# Changing an antibody Fv against a Pseudovibrio DUF3617 family protein

The target, a DUF3617 family protein from Pseudovibrio: MKLRQTTFMCMFFSTFAFLVSAAQAQTACEVRKSEMAELGDWENPKARLKELSQIEVEGQCLDGQLVVRARAFTSCSPRDCKWGWAPGQLSFSGVLTFRFGGFFKAQHIELRPMGERIQAYVRTENHDPTIPNKTRSYILVRQ

The starting antibody Fv, with heavy and light chains each numbered sequentially: VH: QITLKESGPTLVKPTQTLTLTCTVSGFSYELYEVHWIRQPPGKALEWLGVIYSFGITVYNAAFMSRLTITKDNSKNQVVLTMNNMDPVDTATYYCARNLYSWSGFAYWGQGTLVTVSS VL: DIQMTQSPSSLSASVGDRVTITCKASQDIHDDYAWYQQKPGKAPKLLIYDASKRFTGVPDRFSGSGYGTDFTFTISSLQPEDIATYFCQQYNHFIWTFGQGTKLEIK

Here is the predicted structure of the unmutated complex.
């Protein structure tokens, strides 16, 4: 179902209709944000070394558009390693995805809500094509 | 080798629209964000906005009413359009790329000075 | 928007001096900030990112520290080639901002 990206260009306005449409767009964005189950801080309480340990997902309505970002962490010693922020995108199937680019590799996270929990699929793609892609799945809980 | 190069007019009259092109090479800009920054002579750097790899844009609120950033993947170009230019918009305009996604700007174009005067 | 305020706005020091420039964010930005050096007529150069990490090729005399709202940039022993304007910049929120700059001169 594609209700998460319902966008309509209201190009045929009177000035009054246009102003009401802009206010409705911002309000609709805030409703979509409040309904986005992926938002929040998620932790992997069973994270082992080099495993995904935490993902923070944030959203903001900017000019009626919901923009989303995530920050991910890997379990490291003595403290978790920070991946930094990446902007989010909805796939055609409505799955929230993030791409964390790097010099040697890219890491993709797909988030799929599961009630009180969230499943994170992490796919690692090395720029060296002789290294196989890897996929790991994690179950995370709200922090 | 990662490079960015700004091109476009160096003189624009007040009220006209500025169009600048950032030509990129040495990286897939489909995988990285490209930003526009400007600097008025003798003044601070001003972040104008970003276009993400998936086409969503975020603009500095001070400029968003007259600023558009687009990209053309077939030409490796990111295009800045700024409407209704005023003499206060006289600045050197830069395009830049992060070191990694959502980080400091490690790679800058040389910049292009745009003068707005009658 | 997050405002970045640098101190001082200008600074004069002698070769060999320890130089300190501060930047204050109007909101908590964690360690999501960078320091740049800019010489006249040239694009800025990244020196420090993520609070304290030196970019490739940056000399050891340049360092950064801080977390949250108060950040410090230090040149441990000023060299003649360090004459420049220095900027901080935050990338914590969706809209990014620079500090107003600190012009550094040699006595």
């Amino acid at each position: 179902m594609k209700l998460r990206q319902t966008t309509f260009m209201c190009m045929f306005f009177s000035t009054f209709a246009f102003l009401v449409s802009a206010a409705q767009a911002q309000t609709a964005c805030e409703v979509r944000k409040s309904e986005m189950a992926e938002l929040g801080d998620w932790e992997n309480p069973k994270a082992r070394l080099k495993e995904l340990s935490q993902i923070e997902v944030e959203g903001q309505c900017l000019d009626g558009q919901l923009v989303v970002r995530a920050r991910a962490f890997t379990s490291c010693s003595p403290r978790d390693c920070k991946w930094g922020w990446a902007p989010g995108q909805l796939s055609f199937s409505g799955v929230l995805t993030f791409r964390f680019g790097g010099f040697f590799k890219a890491q993709h996270i797909e988030l799929r809500p599961m009630g009180e929990r969230i499943q994170a699929y992490v796919r690692t793609e090395n720029h060296d094509p002789t290294i196989p892609n890897k996929t790991r799945s994690y179950i995370l809980v709200r922090q | 080798q990662i490079t960015l190069k700004e091109s476009g007019p160096t003189l624009v009259k007040p009220t006209q629209t500025l169009t600048l092109t950032c030509t990129v090479s040495g990286f897939s800009y489909e995988l990285y964000e490209v930003h526009w920054i400007r600097q008025p002579p003798g003044k601070a750097l001003e972040w104008l906005g970003v276009i993400y790899s998936f086409g969503i844009t975020v603009y500095n609120a001070a400029f968003m009413s007259r600023l558009t950033i687009t990209k053309d993947n077939s030409k490796n170009q990111v295009v800045l359009t700024m409407n209704n230019m005023d003499p206060v918009d006289t600045a050197t305009y830069y395009c830049a790329r992060n070191l990694y996604s959502w980080s400091g700007f490690a790679y800058w174009g040389q910049g292009t000075l745009v003068t707005v005067s009658s | 928007d997050i405002q970045m305020t640098q101190s001082p706005s200008s600074l004069s020091a002698s070769v060999g001096d320890r130089v300190t420039i501060t930047c204050k964010a109007s909101q908590d930005i964690h360690d999501d900030y960078a320091w740049y050096q800019q010489k006249p007529g040239k694009a800025p150069k990244l020196l420090i990112y993520d609070a304290s990490k030196r970019f490739t090729g940056v000399p050891d005399r340049f360092s950064g520290s801080g977390y949250g709202t108060d950040f410090t940039f230090t040149i441990s022993s000023l060299q003649p080639e360090d004459i420049a304007t220095y900027f901080c910049q935050q990338y914590n929120h969706f809209i990014w901002t620079f500090g107003q700059g600190t012009k550094l001169e040699i006595k």

All structures and binding effects here are computed predictions rather than measurements.

## Light His30Asp

Would light His30Asp help or hurt the interaction with the target?

It is predicted to help greatly. In CDR-L1, the histidine's hydrogen bond to target Arg71 becomes a salt bridge, and pairing a negative side chain with the positive arginine probably explains the gain. Heavy Leu99 also comes to rest against target Phe103. This becomes the best design so far.

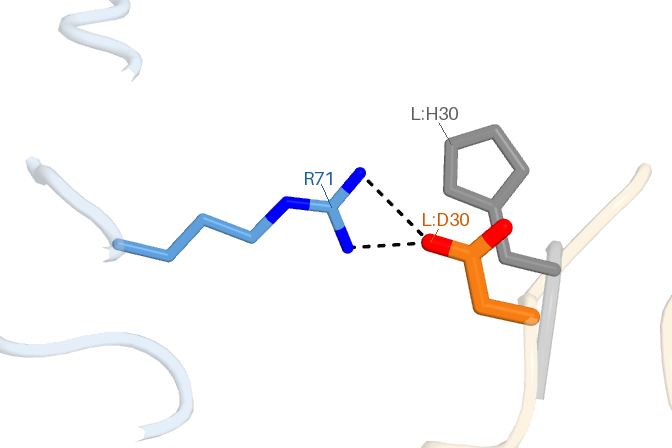
Light His30Asp beside target Arg71, with the old side chain gray, the new one orange and the target's residues blue. Only one of the repeated predictions is pictured each time, with dashes for its possible hydrogen bonds; the text follows the consensus of the predictions, so the two can differ.

## Light Asp30Ser

What is the verdict on light Asp30Ser: tighter, looser or the same binding?

Looser, by prediction. Serine loses the salt bridge and only grazes target Arg71 and Lys82, suggesting that polarity cannot replace negative charge here. Light Asp30 stays.

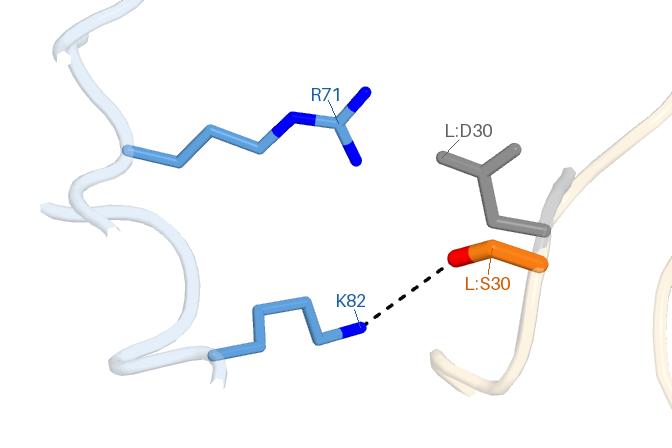
Light Asp30Ser with target Arg71 and Lys82.

## Light Tyr49Val

Does light Tyr49Val do anything to binding at all?

Not really, it is modelled as neutral. This framework tyrosine just brushes target Phe103, and valine makes no lasting contact, so there is apparently little to lose. The tyrosine is kept.

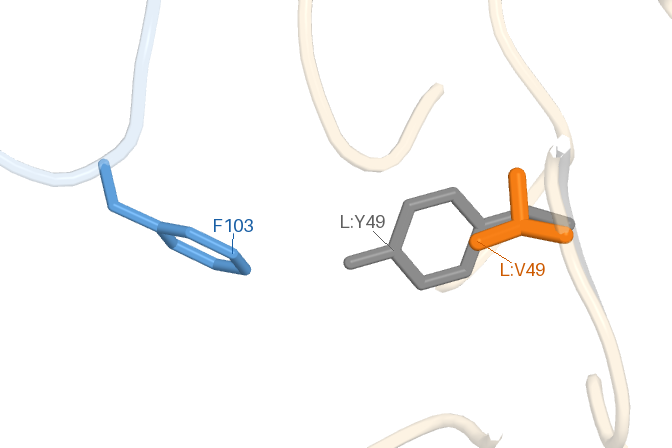
Light Tyr49Val with target Phe103.

## Light Phe94Ala

Would light Phe94Ala help or hurt binding?

It is expected to hurt badly. The CDR-L3 phenylalanine lies against target Gln60, Leu62, Val67, Val68 and Arg69, a partly hydrophobic strand surface. With alanine, the antibody cannot be placed reliably on the target, so its contacts are unknown. A methyl group is presumably too small to cover this patch, and the change is dropped.

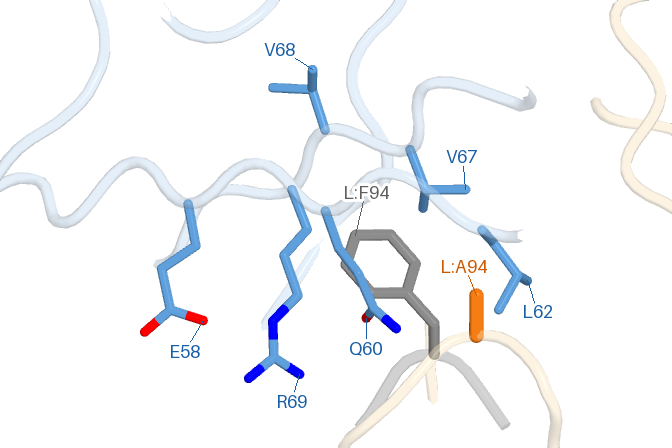
Light Phe94Ala with target Gln60, Leu62, Val67, Val68 and Arg69.

## Light Phe94Tyr

Is binding tighter, looser or the same with light Phe94Tyr?

About the same, as computed. Tyrosine still covers target Gln60, Leu62, Val67 and Arg69, though not Val68. Elsewhere, heavy Val58 meets target Val67 and heavy Tyr100 meets target Gly101, while heavy Leu99 leaves target Phe103 and light Asp32 loses its hydrogen bond to target Trp85. Either aromatic ring seems to serve, and phenylalanine stays.

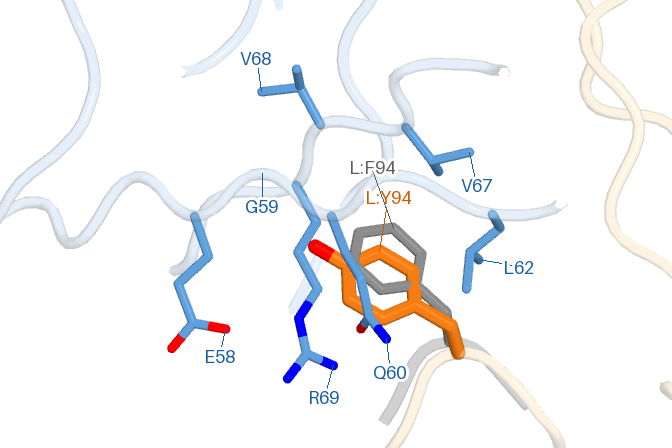
Light Phe94Tyr with target Gln60, Leu62, Val67, Val68 and Arg69.

## Heavy Phe54Ile

Does heavy Phe54Ile affect binding at all?

Yes, it weakens predicted binding. In CDR-H2, phenylalanine spans target Pro87, Gly88 and Gln89, whereas isoleucine reaches only Gln89. A flat ring probably fits over proline and glycine better than a branched side chain does. Heavy Tyr100 gains contact with target Gly102, but the change is not kept.

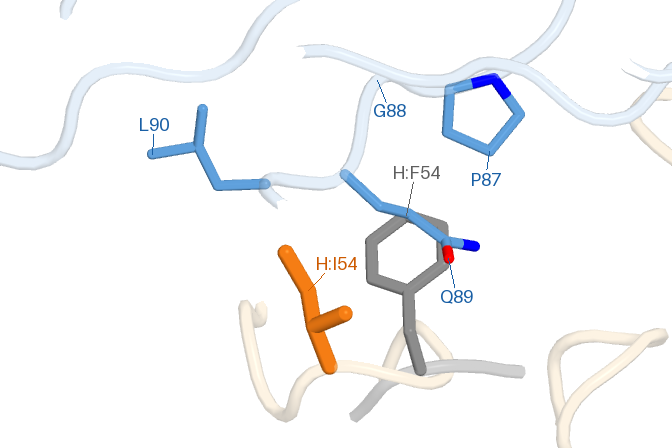
Heavy Phe54Ile with target Pro87, Gly88, Gln89 and Leu90.

## Heavy Val58Tyr

Would heavy Val58Tyr help or hurt the interaction?

Hurt, and the predicted loss is large. This CDR-H2 valine sits against target Leu62. The tyrosine design gives no trustworthy arrangement of the complex, so crowding by the larger ring is only a plausible explanation. Valine stays.

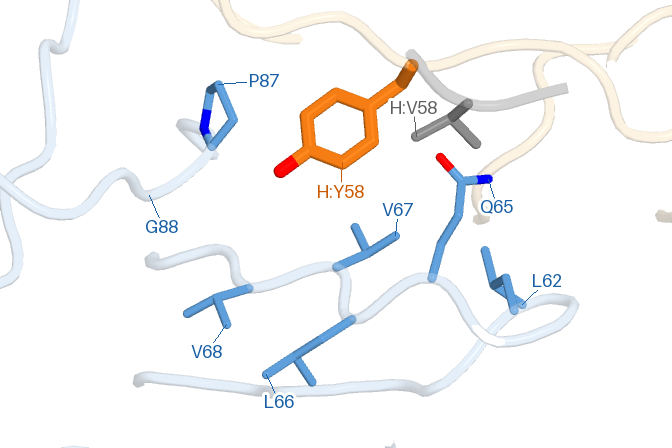
Heavy Val58Tyr with nearby target residues, including Leu62, Gln65, Val67 and Pro87.

## Light Phe94Val

What is the verdict on light Phe94Val: tighter, looser or unchanged?

Much looser, in the prediction. Of the patch that phenylalanine covers, valine retains only target Leu62, and the hydrogen bond from light Asp32 to target Trp85 also goes. Being hydrophobic appears insufficient without the ring's reach, so phenylalanine remains.

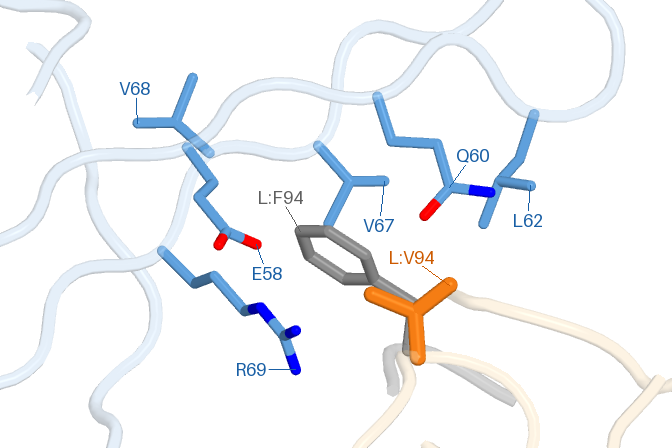
Light Phe94Val with target Gln60, Leu62, Val67, Val68 and Arg69.

## Light Phe94Leu

Does light Phe94Leu make any difference to binding?

Yes, it is expected to weaken it. Leucine holds target Gln60, Leu62 and Val67 but misses Val68 and Arg69, and light Asp32 again loses its bond to target Trp85. The penalty is smaller than with valine or alanine, which suggests that coverage of this surface matters. Phenylalanine is retained.

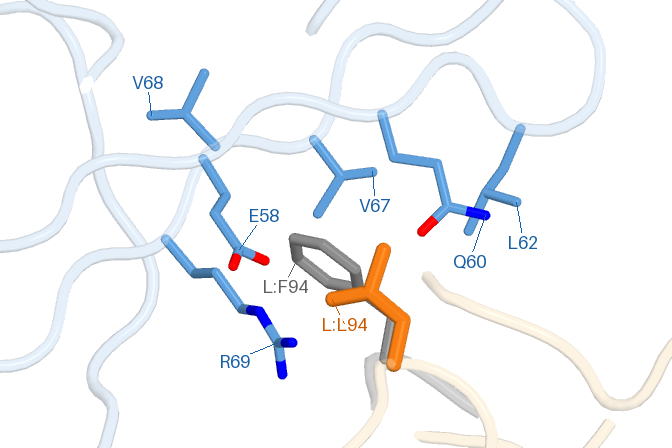
Light Phe94Leu with target Gln60, Leu62, Val67, Val68 and Arg69.

## Light Tyr33Leu

Would light Tyr33Leu help or hurt?

Neither, really: predicted binding is about the same. Neither side chain at this CDR-L1 position touches the target consistently. Neighbouring light Asp32 loses its hydrogen bond to target Trp85, which suggests that this bond is dispensable. The change is not carried forward.

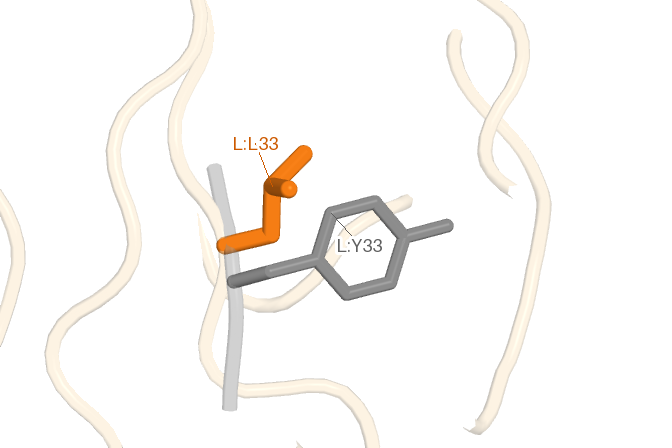
Light Tyr33Leu, with no target residue close enough to draw.

## Light Asp31Arg

Does light Asp31Arg leave binding tighter, looser or the same?

Much the same, as modelled, despite the reversed charge. This CDR-L1 position gives up its salt bridge to target Lys82, and arginine finds no stable partner on the target. Light Asp32 also loses its bond to target Trp85. However, light Asp30 picks up a salt bridge to target Lys82, which may compensate. Light Asp31 stays.

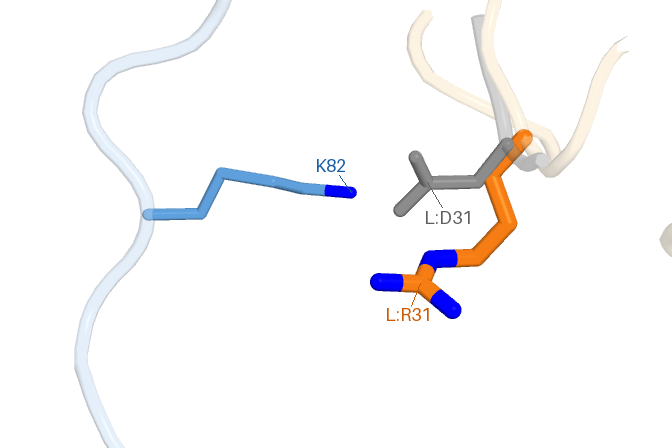
Light Asp31Arg with target Lys82.

## Heavy Ser101Leu

Does heavy Ser101Leu do anything to binding?

Yes, computed binding is weaker. The CDR-H3 serine lightly touches target Trp85, Ala86, Pro87, Arg99 and Gly101. Leucine presses against target Ala86 and Pro87, while heavy Leu99 loses contact with target Phe103. The extra bulk may shift the loop at a cost that the new packing cannot repay. Serine is kept.

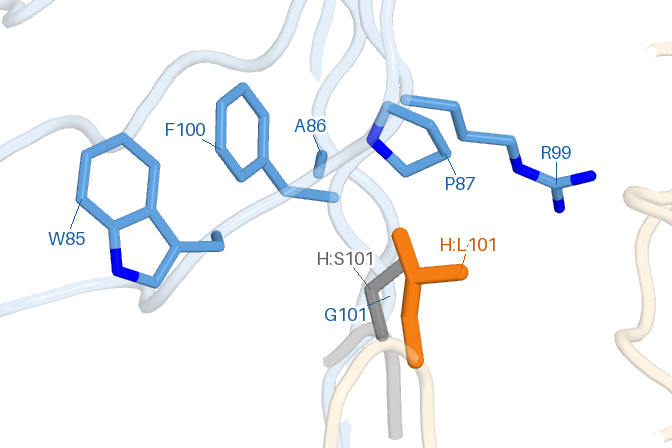
Heavy Ser101Leu with target Trp85, Ala86, Pro87, Arg99, Phe100 and Gly101.

## Heavy Tyr29Leu

Would heavy Tyr29Leu help or hurt the interaction with the target?

Help, according to the prediction. The contacts do not explain why: neither residue at this CDR-H1 position engages the target steadily, and heavy Leu99 comes away from target Phe103. An effect on the loop's shape is possible. With heavy Leu29 joining light Asp30, this is the best design so far.

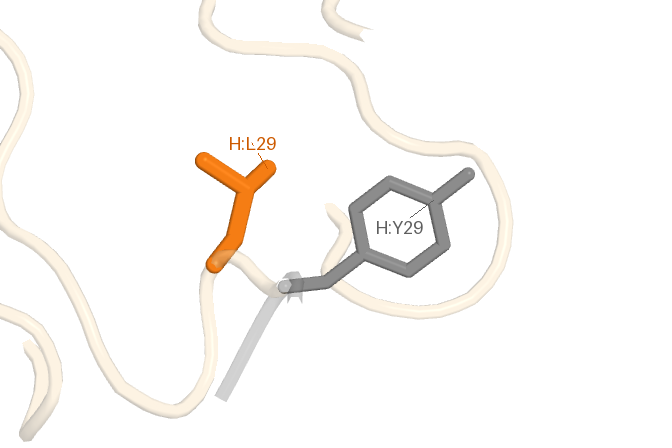
Heavy Tyr29Leu, with no target residue near enough to show.

## Light His93Ser

What is the verdict on light His93Ser: tighter, looser or the same?

Tighter, by prediction. Both residues at this CDR-L3 position only skim target Arg69, and heavy Ser101 loses a hydrogen bond to the backbone of target Arg99, so the contacts offer no clear reason. A smaller side chain might let neighbouring light Asn92 and Phe94 settle more comfortably. The change joins the best design so far.

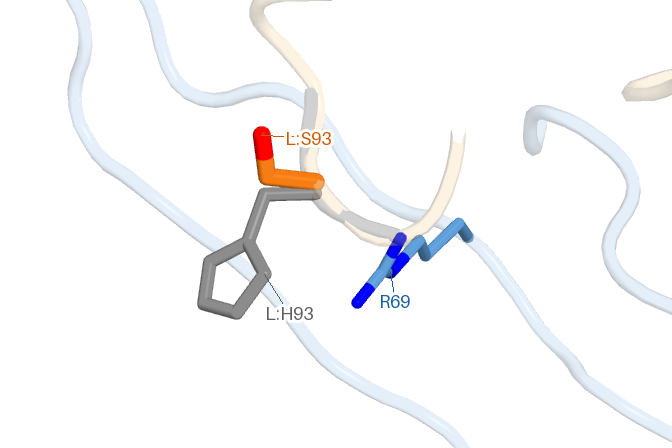
Light His93Ser with target Arg69.

## Light Ser93Gly

Does light Ser93Gly alter binding at all?

Not really, it is predicted to be neutral. Glycine, like serine, makes only glancing contact with target Arg69, and heavy Val58 gains contact with target Val67. Small size therefore seems more important here than serine's hydroxyl group. Serine stays.

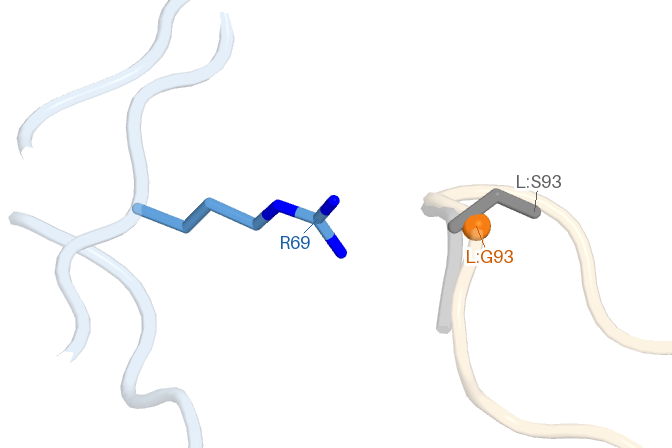
Light Ser93Gly with target Arg69.

## The best design overall

The best design combines heavy Tyr29Leu with light His30Asp/His93Ser. It is predicted to bind far better than the starting antibody, and its interface is modelled with confidence.

Its sequence: VH: QITLKESGPTLVKPTQTLTLTCTVSGFSLELYEVHWIRQPPGKALEWLGVIYSFGITVYNAAFMSRLTITKDNSKNQVVLTMNNMDPVDTATYYCARNLYSWSGFAYWGQGTLVTVSS VL: DIQMTQSPSSLSASVGDRVTITCKASQDIDDDYAWYQQKPGKAPKLLIYDASKRFTGVPDRFSGSGYGTDFTFTISSLQPEDIATYFCQQYNSFIWTFGQGTKLEIK

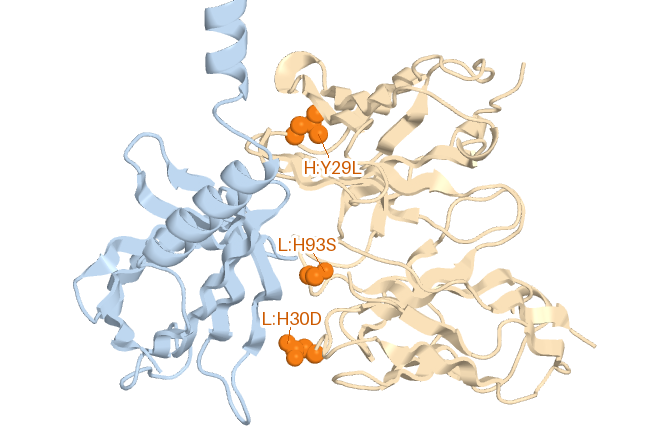
The whole final complex, with the target pale blue, the antibody pale orange and the side chains from heavy Tyr29Leu and light His30Asp/His93Ser as orange spheres.

## What does this target want from a binder?

The predictions favor negative charge facing target Arg71 and Lys82. Light Asp30 pairs with the arginine and fares better than histidine or serine. Light Asp31 and Asp32 pair with the lysine, though the former appears replaceable when light Asp30 can step in.

They also favor aromatic rings on the target's strands: phenylalanine or tyrosine at light 94, over the patch around target Leu62 and Val67, and phenylalanine at heavy 54, across target Pro87 to Gln89. Heavy Tyr52 and Trp102 also meet target Pro87, and heavy Tyr100 covers the target loop from Gly101 to Phe103, but no design tests replacing them.

Away from the main contacts, the predictions prefer leucine to tyrosine at heavy 29, and serine or glycine to histidine at light 93. They argue against trading the rings at light 94 and heavy 54 for aliphatic side chains, and against adding bulk at heavy Val58 or Ser101, although only one larger residue is tried at each.